Q: The target is a DUF306 domain-containing protein from Pseudomonadota: MFNRTAKLTGMMILALMLTGCVSSGGIDPAVGNWNVVAVSALGTDEQTIVINNDMTGLLKAQGQDFTLRNVVSDSGALTFDVTFSIQGIDISAKFMGAIDGDAIKGELVTQFGNASVTGSRES

The starting nanobody, numbered sequentially along its chain, is: QVQLVESGGGLVQPGGSLRLSCAASRSKFSLYIMGWYRQAPGKERESVASHITPDRTIYADSVKGRFTISRDNAKNTVYLQMNSLKPEDTAVYYCTTLDPILLPESWGQGTQVTVSS

Folding the sequences together gives this model.
């Protein structure tokens, strides 16, 4: 009696612990790849915003990747910072926007002006 | 996209001077960051000078004090005044633009500068 009970209990506990670890928490709605269009006074650009589960990410523009900093997703609001280091020039930008399901909308704010950003989750 | 056409390159002796010009074919020229890059044979392109705002210019250490970038927004033209030229300044010089918000870059075709006896 004790040998069969101990084996079954041991296997069930291990399986439940692994199942429990797999089911911990949901994915933040900001996580994913976002295909966006940015519009400024100088024109329009297609970009990709990547947000990872650990709140790291990238802005992909002009064939280059720019690492995001201070990514915050809270109640549908998404903000992050990014620095563009191009031609020996650092341009600091802040994204301020919102996620609603598969839609993203916001503004990229720089000292040189702003771009409106709209788009959707990839796929 | 901005069309850029460089001119003013050529052969010059060490210690000499050249003035490069770059004409842009676009409205809103004053909103772009303008710059000059160069590429010597077998080397990577390197930034030479950038005109960021009327009060902010950046130069590569190797040209500082010898080269001056300037800009005439009425003529949609950026200039590179190159003084005290050295053999190591020999390169193709490219005019560039940068949209400082969306980051698209545009490049001219380049103009050859050769500094040789």
């Amino acid at each position: 009696m004790f040998n069969r009970t101990a084996k079954l209990t041991g296997m069930m506990i291990l399986a439940l612990m692994l199942t429990g670890c797999v089911s911990s928490g949901g994915i933040d709605p900001a996580v994913g790849n976002w295909n966006v269009v940015a519009v400024s006074a100088l024109g329009t650009d297609e970009q990709t915003i990547v947000i990872n589960n650990d709140m790291t990410g990238l802005l992909k523009a002009q064939g280059q990747d720019f690492t995001l900093r201070n990514v915050v997703s809270d109640s549908g609001a998404l903000t992050f910072d990014v620095t563009f280091s191009i031609q020996g020039i650092d341009i600091s930008a802040k994204f301020m926007g919102a996620i609603d399901g598969d839609a993203i909308k916001g503004e990229l704010v720089t000292q040189f002006g702003n771009a409106s950003v709209t788009g959707s989750r990839e796929s | 996209q901005v069309q850029l056409v460089e001119s003013g390159g050529g052969l010059v002796q060490p210690g000499g001077s050249l003035r490069l010009s770059c004409a842009a074919s676009r409205s809103k020229f004053s909103l772009y960051i303008m710059g000059w890059y160069r590429q010597a044979p077998g080397k990577e392109r390197e930034s030479v000078a950038s005109h960021i705002t009327p009060d902010r210019t950046i130069y590569a250490d190797s040209v500082k004090g010898r080269f001056t970038i300037s800009r005439d927004n009425a003529k949609n033209t950026v200039y590179l005044q190159m003084n005290s030229l050295k053999p190591e300044d020999t390169a193709v010089y490219y005019c560039t633009t940068l949209d400082p918000i969306l980051l698209p870059e545009s490049w001219g075709q380049g103009t050859q500068v050769t500094v040789s006896s």

A: All structures and outcomes here are computed predictions, untested by experiment.

Q: The binder's L31, in CDR1, rests against target L42, and its S50, in CDR2, grazes target I89. Does L31T/S50V improve predicted affinity?

A: No, it drops sharply. The variant finds no reliable pose, so neither swap can be singled out.

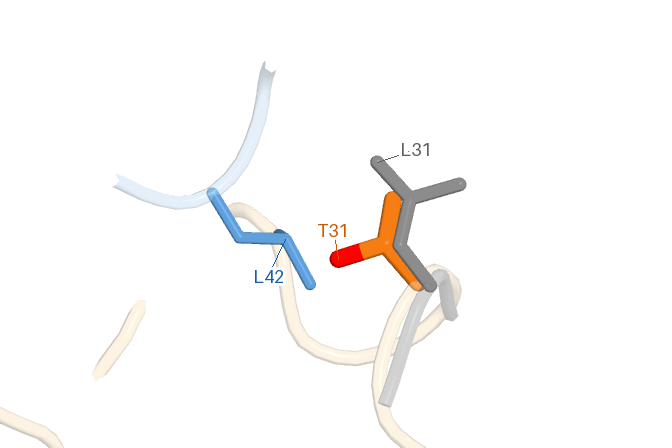
L31T near target L42, with the variant overlaid on the parent's pose, the old side chain gray, the new one orange and the target blue. Each close-up shows one of several predicted models, with close polar atoms joined by dashes; the description keeps to bonds found in a majority of the models.

Q: T53 in CDR2 brushes target F112, and P104 in CDR3 meets target Q62. Is T53N/P104R a stronger binder?

A: Yes, it is predicted to be much stronger and becomes the parent. R104 reaches target Q62, hydrogen-bonds to the T44 backbone and forms a salt bridge with D45. N53 makes no lasting contact, so the charge pairing is the likelier cause, though neither swap is tested alone.

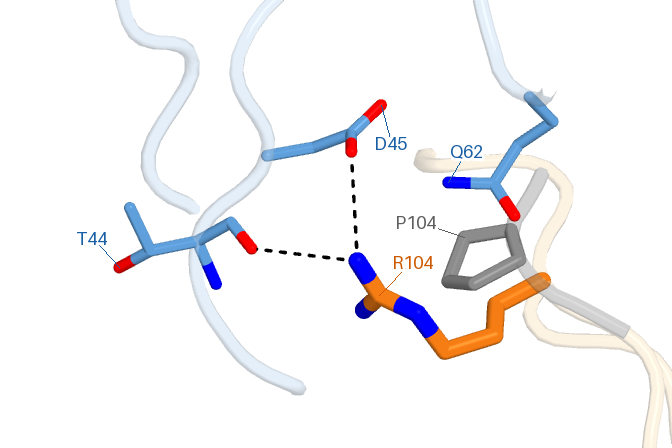
P104R with target T44, D45 and Q62.

Q: D99 in CDR3 lies against target L42, and R104 pairs with target D45. Is D99V/R104H going to bind worse?

A: Yes, the prediction is worse. V99 still meets L42, while H104 keeps a hydrogen bond to D45 but loses the salt bridge and the T44 bond. A shorter, mostly neutral histidine probably suits that acidic spot less, though V99 may share the blame.

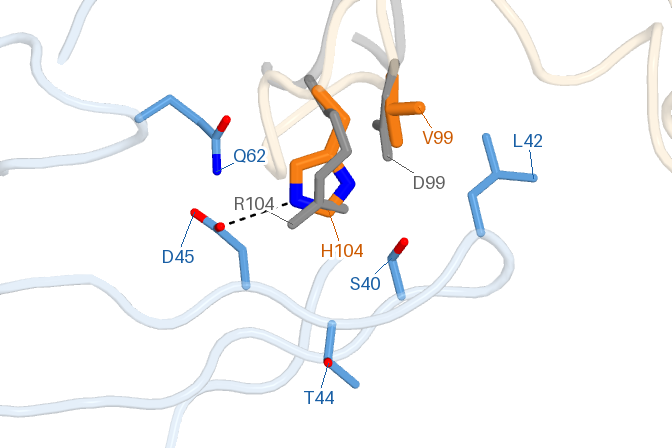
D99V/R104H with target L42, T44 and D45.

Q: I52 in CDR2 touches target I89 and F112. Does I52R raise affinity?

A: No, predicted affinity falls. Arginine keeps F112 but loses I89, and its charge probably fits this hydrophobic patch poorly.

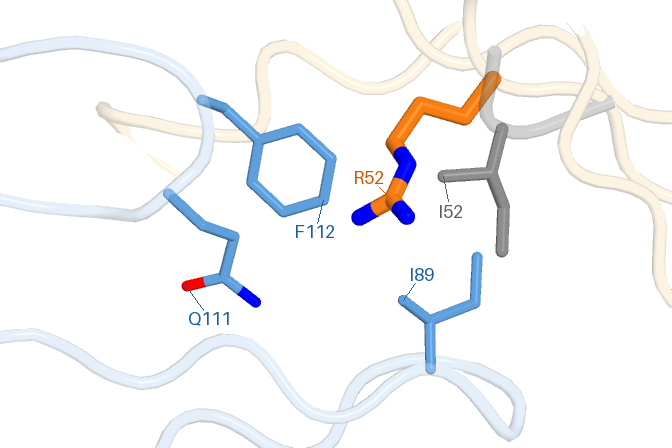
I52R with target I89, Q111 and F112.

Q: L31 and D99 both contact target L42. Is L31T/D99E stronger?

A: No, it is modelled as weaker. E99 keeps its contact, but T31 only skims L42 and the binder's Y32 loses it. Less hydrophobic cover for that leucine could explain the drop, although the swaps are not separated.

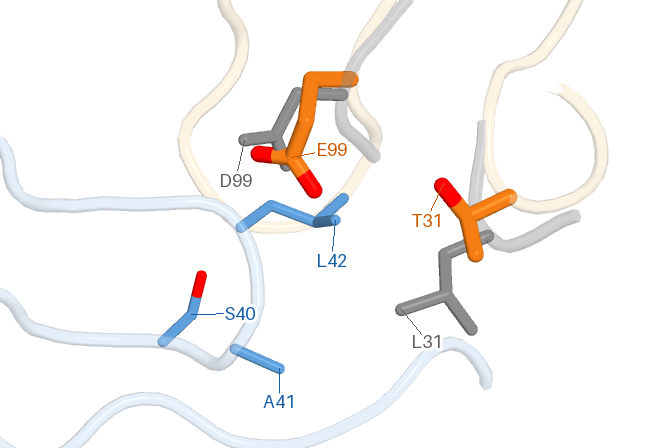
L31T/D99E with target S40, A41 and L42.

Q: T96 in CDR3 just reaches target Q87. Will T96L bind worse?

A: No, it is predicted to bind better and is carried forward. L96 settles against Q87, as does the binder's framework W107. The longer side chain seems to fill a gap beside the glutamine.

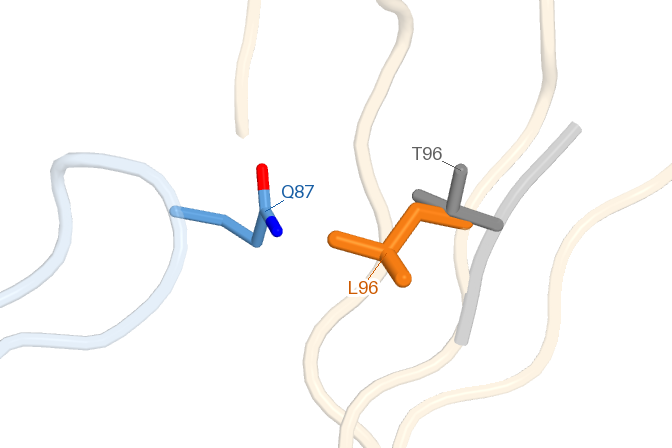
T96L with target Q87.

Q: L103 in CDR3 sits against target F66 and F84. Does L103I improve affinity?

A: No, predicted affinity is steady, so the parent stays. Isoleucine keeps both phenylalanines and adds target A61 and I86. Either isomer apparently suits this hydrophobic site, and the extra contacts bring no clear gain.

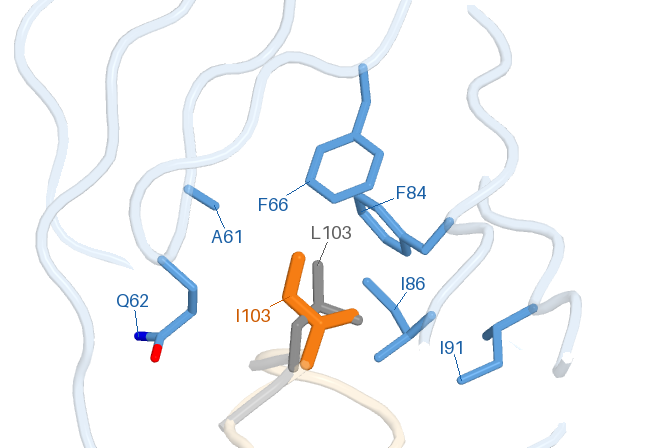
L103I with target A61, F66, F84 and I86.

Q: K28 in CDR1 hydrogen-bonds to the target's A41 backbone and touches L42. L102 in CDR3 lies across target A38, S40 and G43 to D45. Is K28I/L102F stronger?

A: No, it is predicted to be far weaker. I28 cannot make the side-chain hydrogen bond and has no stable contact. F102 adds target V39 and A115, but the binder's I52 loses target I89 and its I101 loses F112. Both the missing bond and the bulkier ring may contribute.

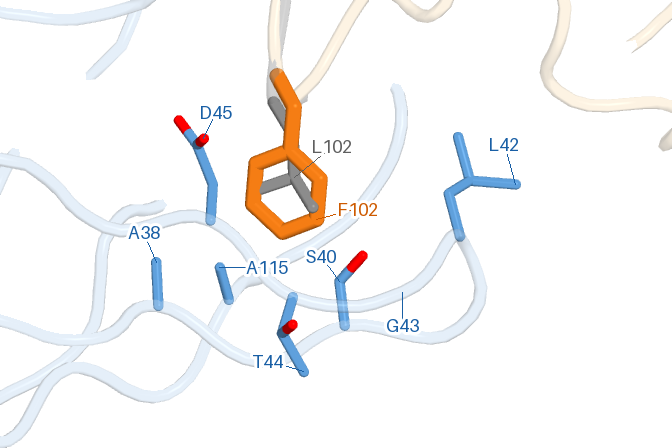
L102F with target A38, S40, G43, T44, D45 and A115.

Q: P100 in CDR3 rests on target F112. Is P100I going to bind worse?

A: Yes, much worse in the prediction. I100 meets target I86 and I91 instead, and the binder's I33, I52 and I101 lose target F112, I89 and S40, respectively. Proline's ring probably holds the loop in a shape its neighbours depend on.

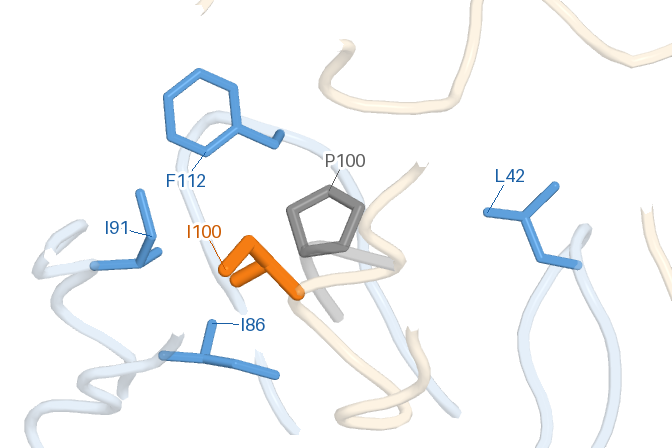
P100I with target I86, I91 and F112.

Q: K28 bonds to target A41, and L102 spans the target strands around S40 and T44. Does K28Y/L102N help affinity?

A: No, computed affinity drops steeply. Y28 touches target L42 without the A41 bond, and N102 retains only target D45. Losing that bond and leucine's broad nonpolar contact could both matter.

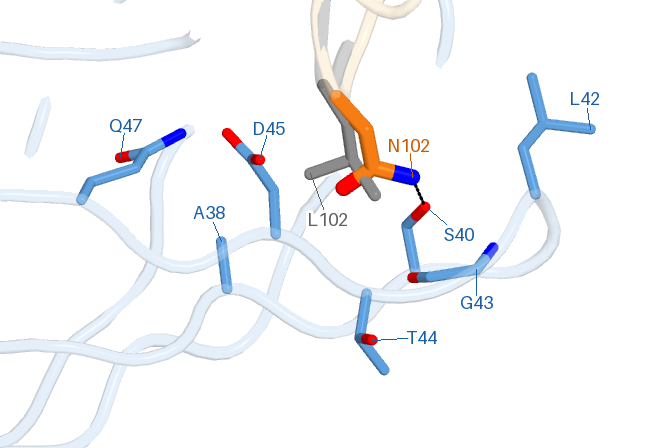
L102N with target A38, S40, G43, T44 and D45.

Q: S50 skims target I89, while I52 contacts both I89 and F112. Is S50V/I52L stronger?

A: No, it is expected to bind about as well, and the parent is kept. L52 holds only F112, while V50 now presses against I89, so one may compensate for the other. Valine's acceptance here also casts suspicion on L31T in the first round.

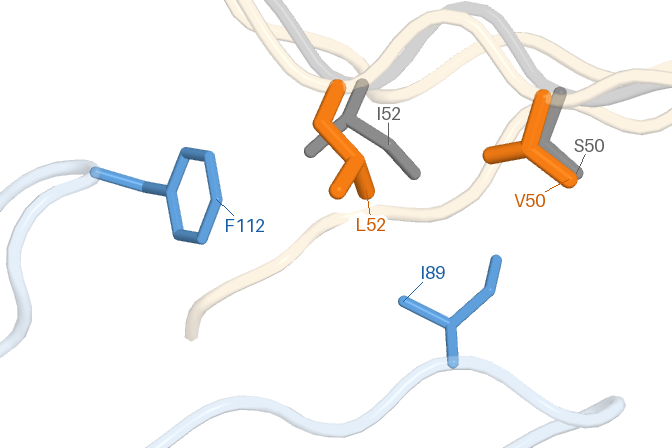
S50V/I52L with target I89 and F112.

Q: P100 touches target F112, and I101 beside it meets target S40, F112, G113 and A115. Will P100L/I101F bind worse?

A: Yes, the prediction is far worse, with no dependable pose. Removing the proline may be enough, given P100I, and a phenyl ring at 101 may add crowding.

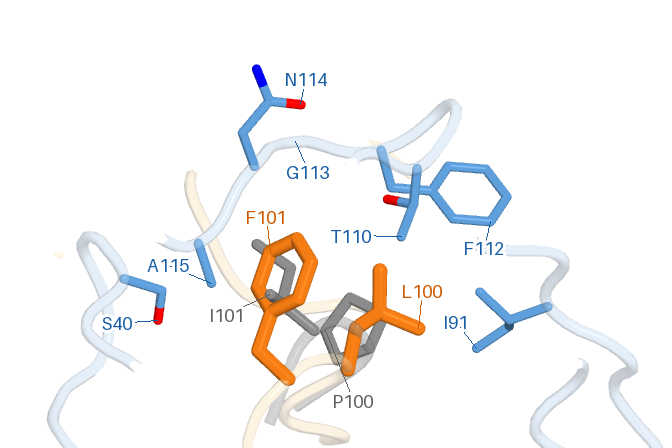
P100L/I101F with target S40, I91, F112, G113 and A115.

Q: I52 bridges target I89 and F112, and L102 lies over the strands around target G43. Does I52L/L102F improve affinity?

A: No, predicted affinity declines. L52 loses I89, this time without V50 to cover it. F102 again adds target V39 and A115 while the binder's I101 loses F112, hinting that the ring displaces its neighbour. Either swap could be responsible.

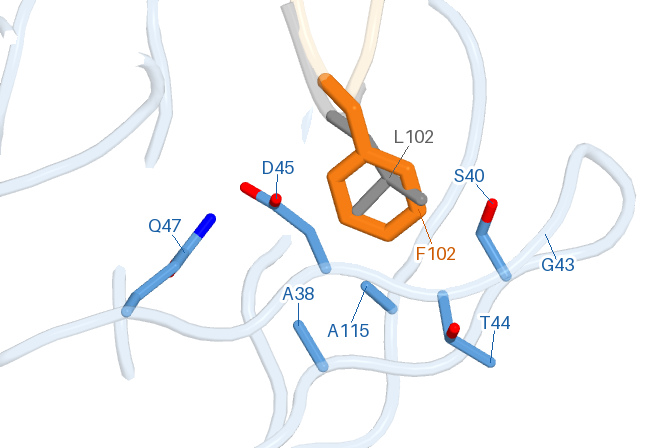
L102F with target A38, S40, G43, T44, D45 and A115.

Q: L96 leans on target Q87. Is L96F a stronger binder?

A: No, it is modelled as about equal, so leucine stays. Phenylalanine also meets Q87, suggesting that leucine already supplies enough bulk.

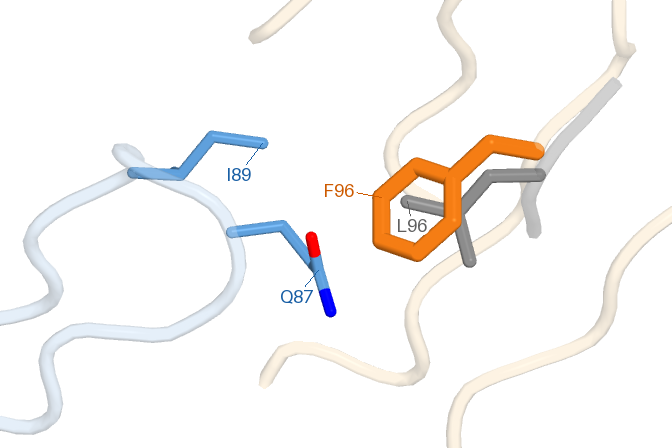
L96F with target Q87 and I89.

Q: S50 has only a glancing contact with target I89. Is S50F going to bind worse?

A: Yes, it is predicted to be worse. F50 reaches target Q87 and I89, but the binder's W107 loses Q87, its E105 loses I86, and its Y37 trades the bond to Q87's backbone for another to that residue. The ring probably crowds a space that can take valine.

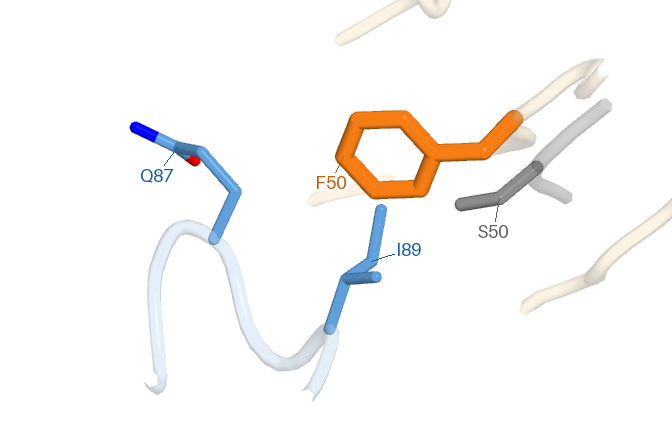
S50F with target Q87 and I89.

Q: Y32 in CDR1 touches target L42, and L103 touches target F66 and F84. Does Y32F/L103W increase affinity?

A: No, predicted affinity goes down. F32 keeps L42, and W103 extends to target V82, T83, I91 and A93. Meanwhile the binder's L96, L98 and L102 lose target Q87, I86 and A38, respectively. Tryptophan may be shifting CDR3, though the lost tyrosine hydroxyl could also matter.

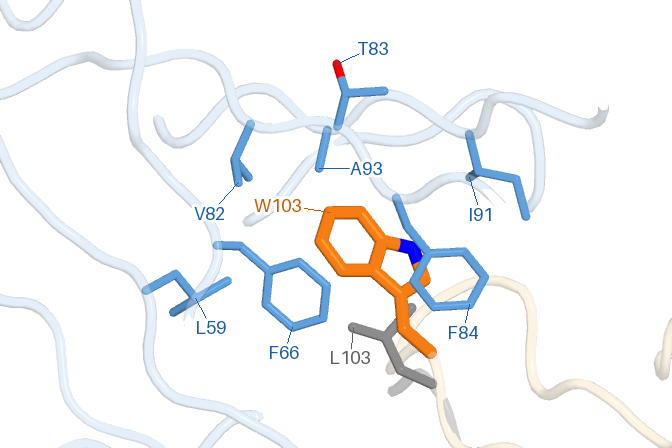
L103W with target F66, V82, T83, F84, I91 and A93.

Q: L31 sits against target L42. Is L31I stronger?

A: No, it is computed to be much weaker. I31 still touches L42, but the binder's K28 and Y37 lose their bonds to the target backbone at A41 and Q87. Isoleucine, like threonine, branches close to the backbone, which may sit badly in this loop.

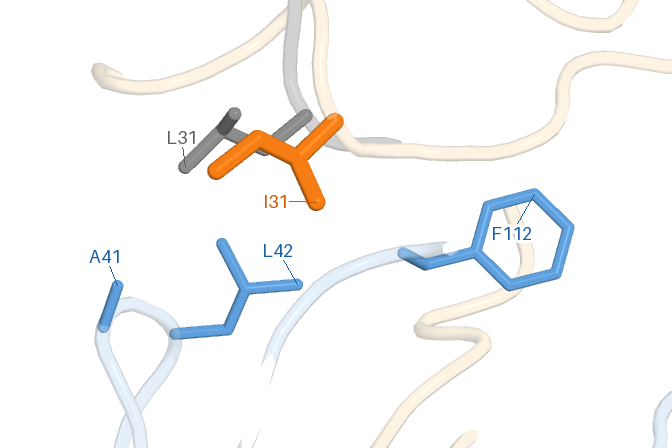
L31I with target A41, L42 and F112.

Q: I101 meets target S40, F112, G113 and A115. Will I101V bind worse?

A: Yes, far worse by prediction. Valine touches the same residues, so the contacts do not explain the size of the loss. One carbon fewer may leave a looser fit.

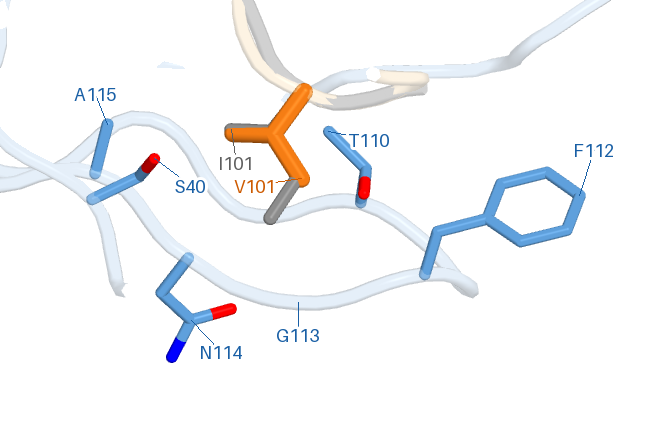
I101V with target S40, F112, G113 and A115.

Q: Which design is best overall?

A: The parent carrying T53N/T96L/P104R, which has a confidently modelled interface and is predicted to bind far better than the start: QVQLVESGGGLVQPGGSLRLSCAASRSKFSLYIMGWYRQAPGKERESVASHINPDRTIYADSVKGRFTISRDNAKNTVYLQMNSLKPEDTAVYYCLTLDPILLRESWGQGTQVTVSS

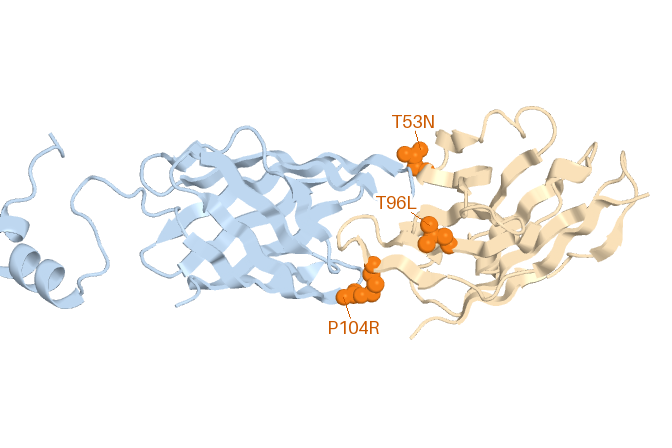
The final complex, with the target pale blue, the binder pale orange and the changed side chains as orange spheres.

Q: What does this target want from a binder?

A: The predictions favor a closely fitted, largely hydrophobic CDR3 with polar anchors beside it. The binder's P100 and I101 belong against target F112, L102 across the strands around target G43, and leucine or isoleucine at 103 against target F66 and F84. Arginine at 104 suits target D45 and the T44 backbone. Target Q87 favors leucine or phenylalanine at 96, alongside the binder's Y37, E105 and W107.

Outside CDR3, the predictions favor keeping K28 for the target's A41 backbone, L31 and Y32 for target L42, and aliphatic side chains at 33 and 52 for the target's I89 and F112 patch.

They argue against replacing P100, shortening I101, branching position 31 near the backbone or putting arginine at 52. Variants with large rings at 50 or 101 to 103 also fare worse, though only S50F is tested alone. Reaching more target residues does not appear to pay when it costs neighbouring side chains their contacts.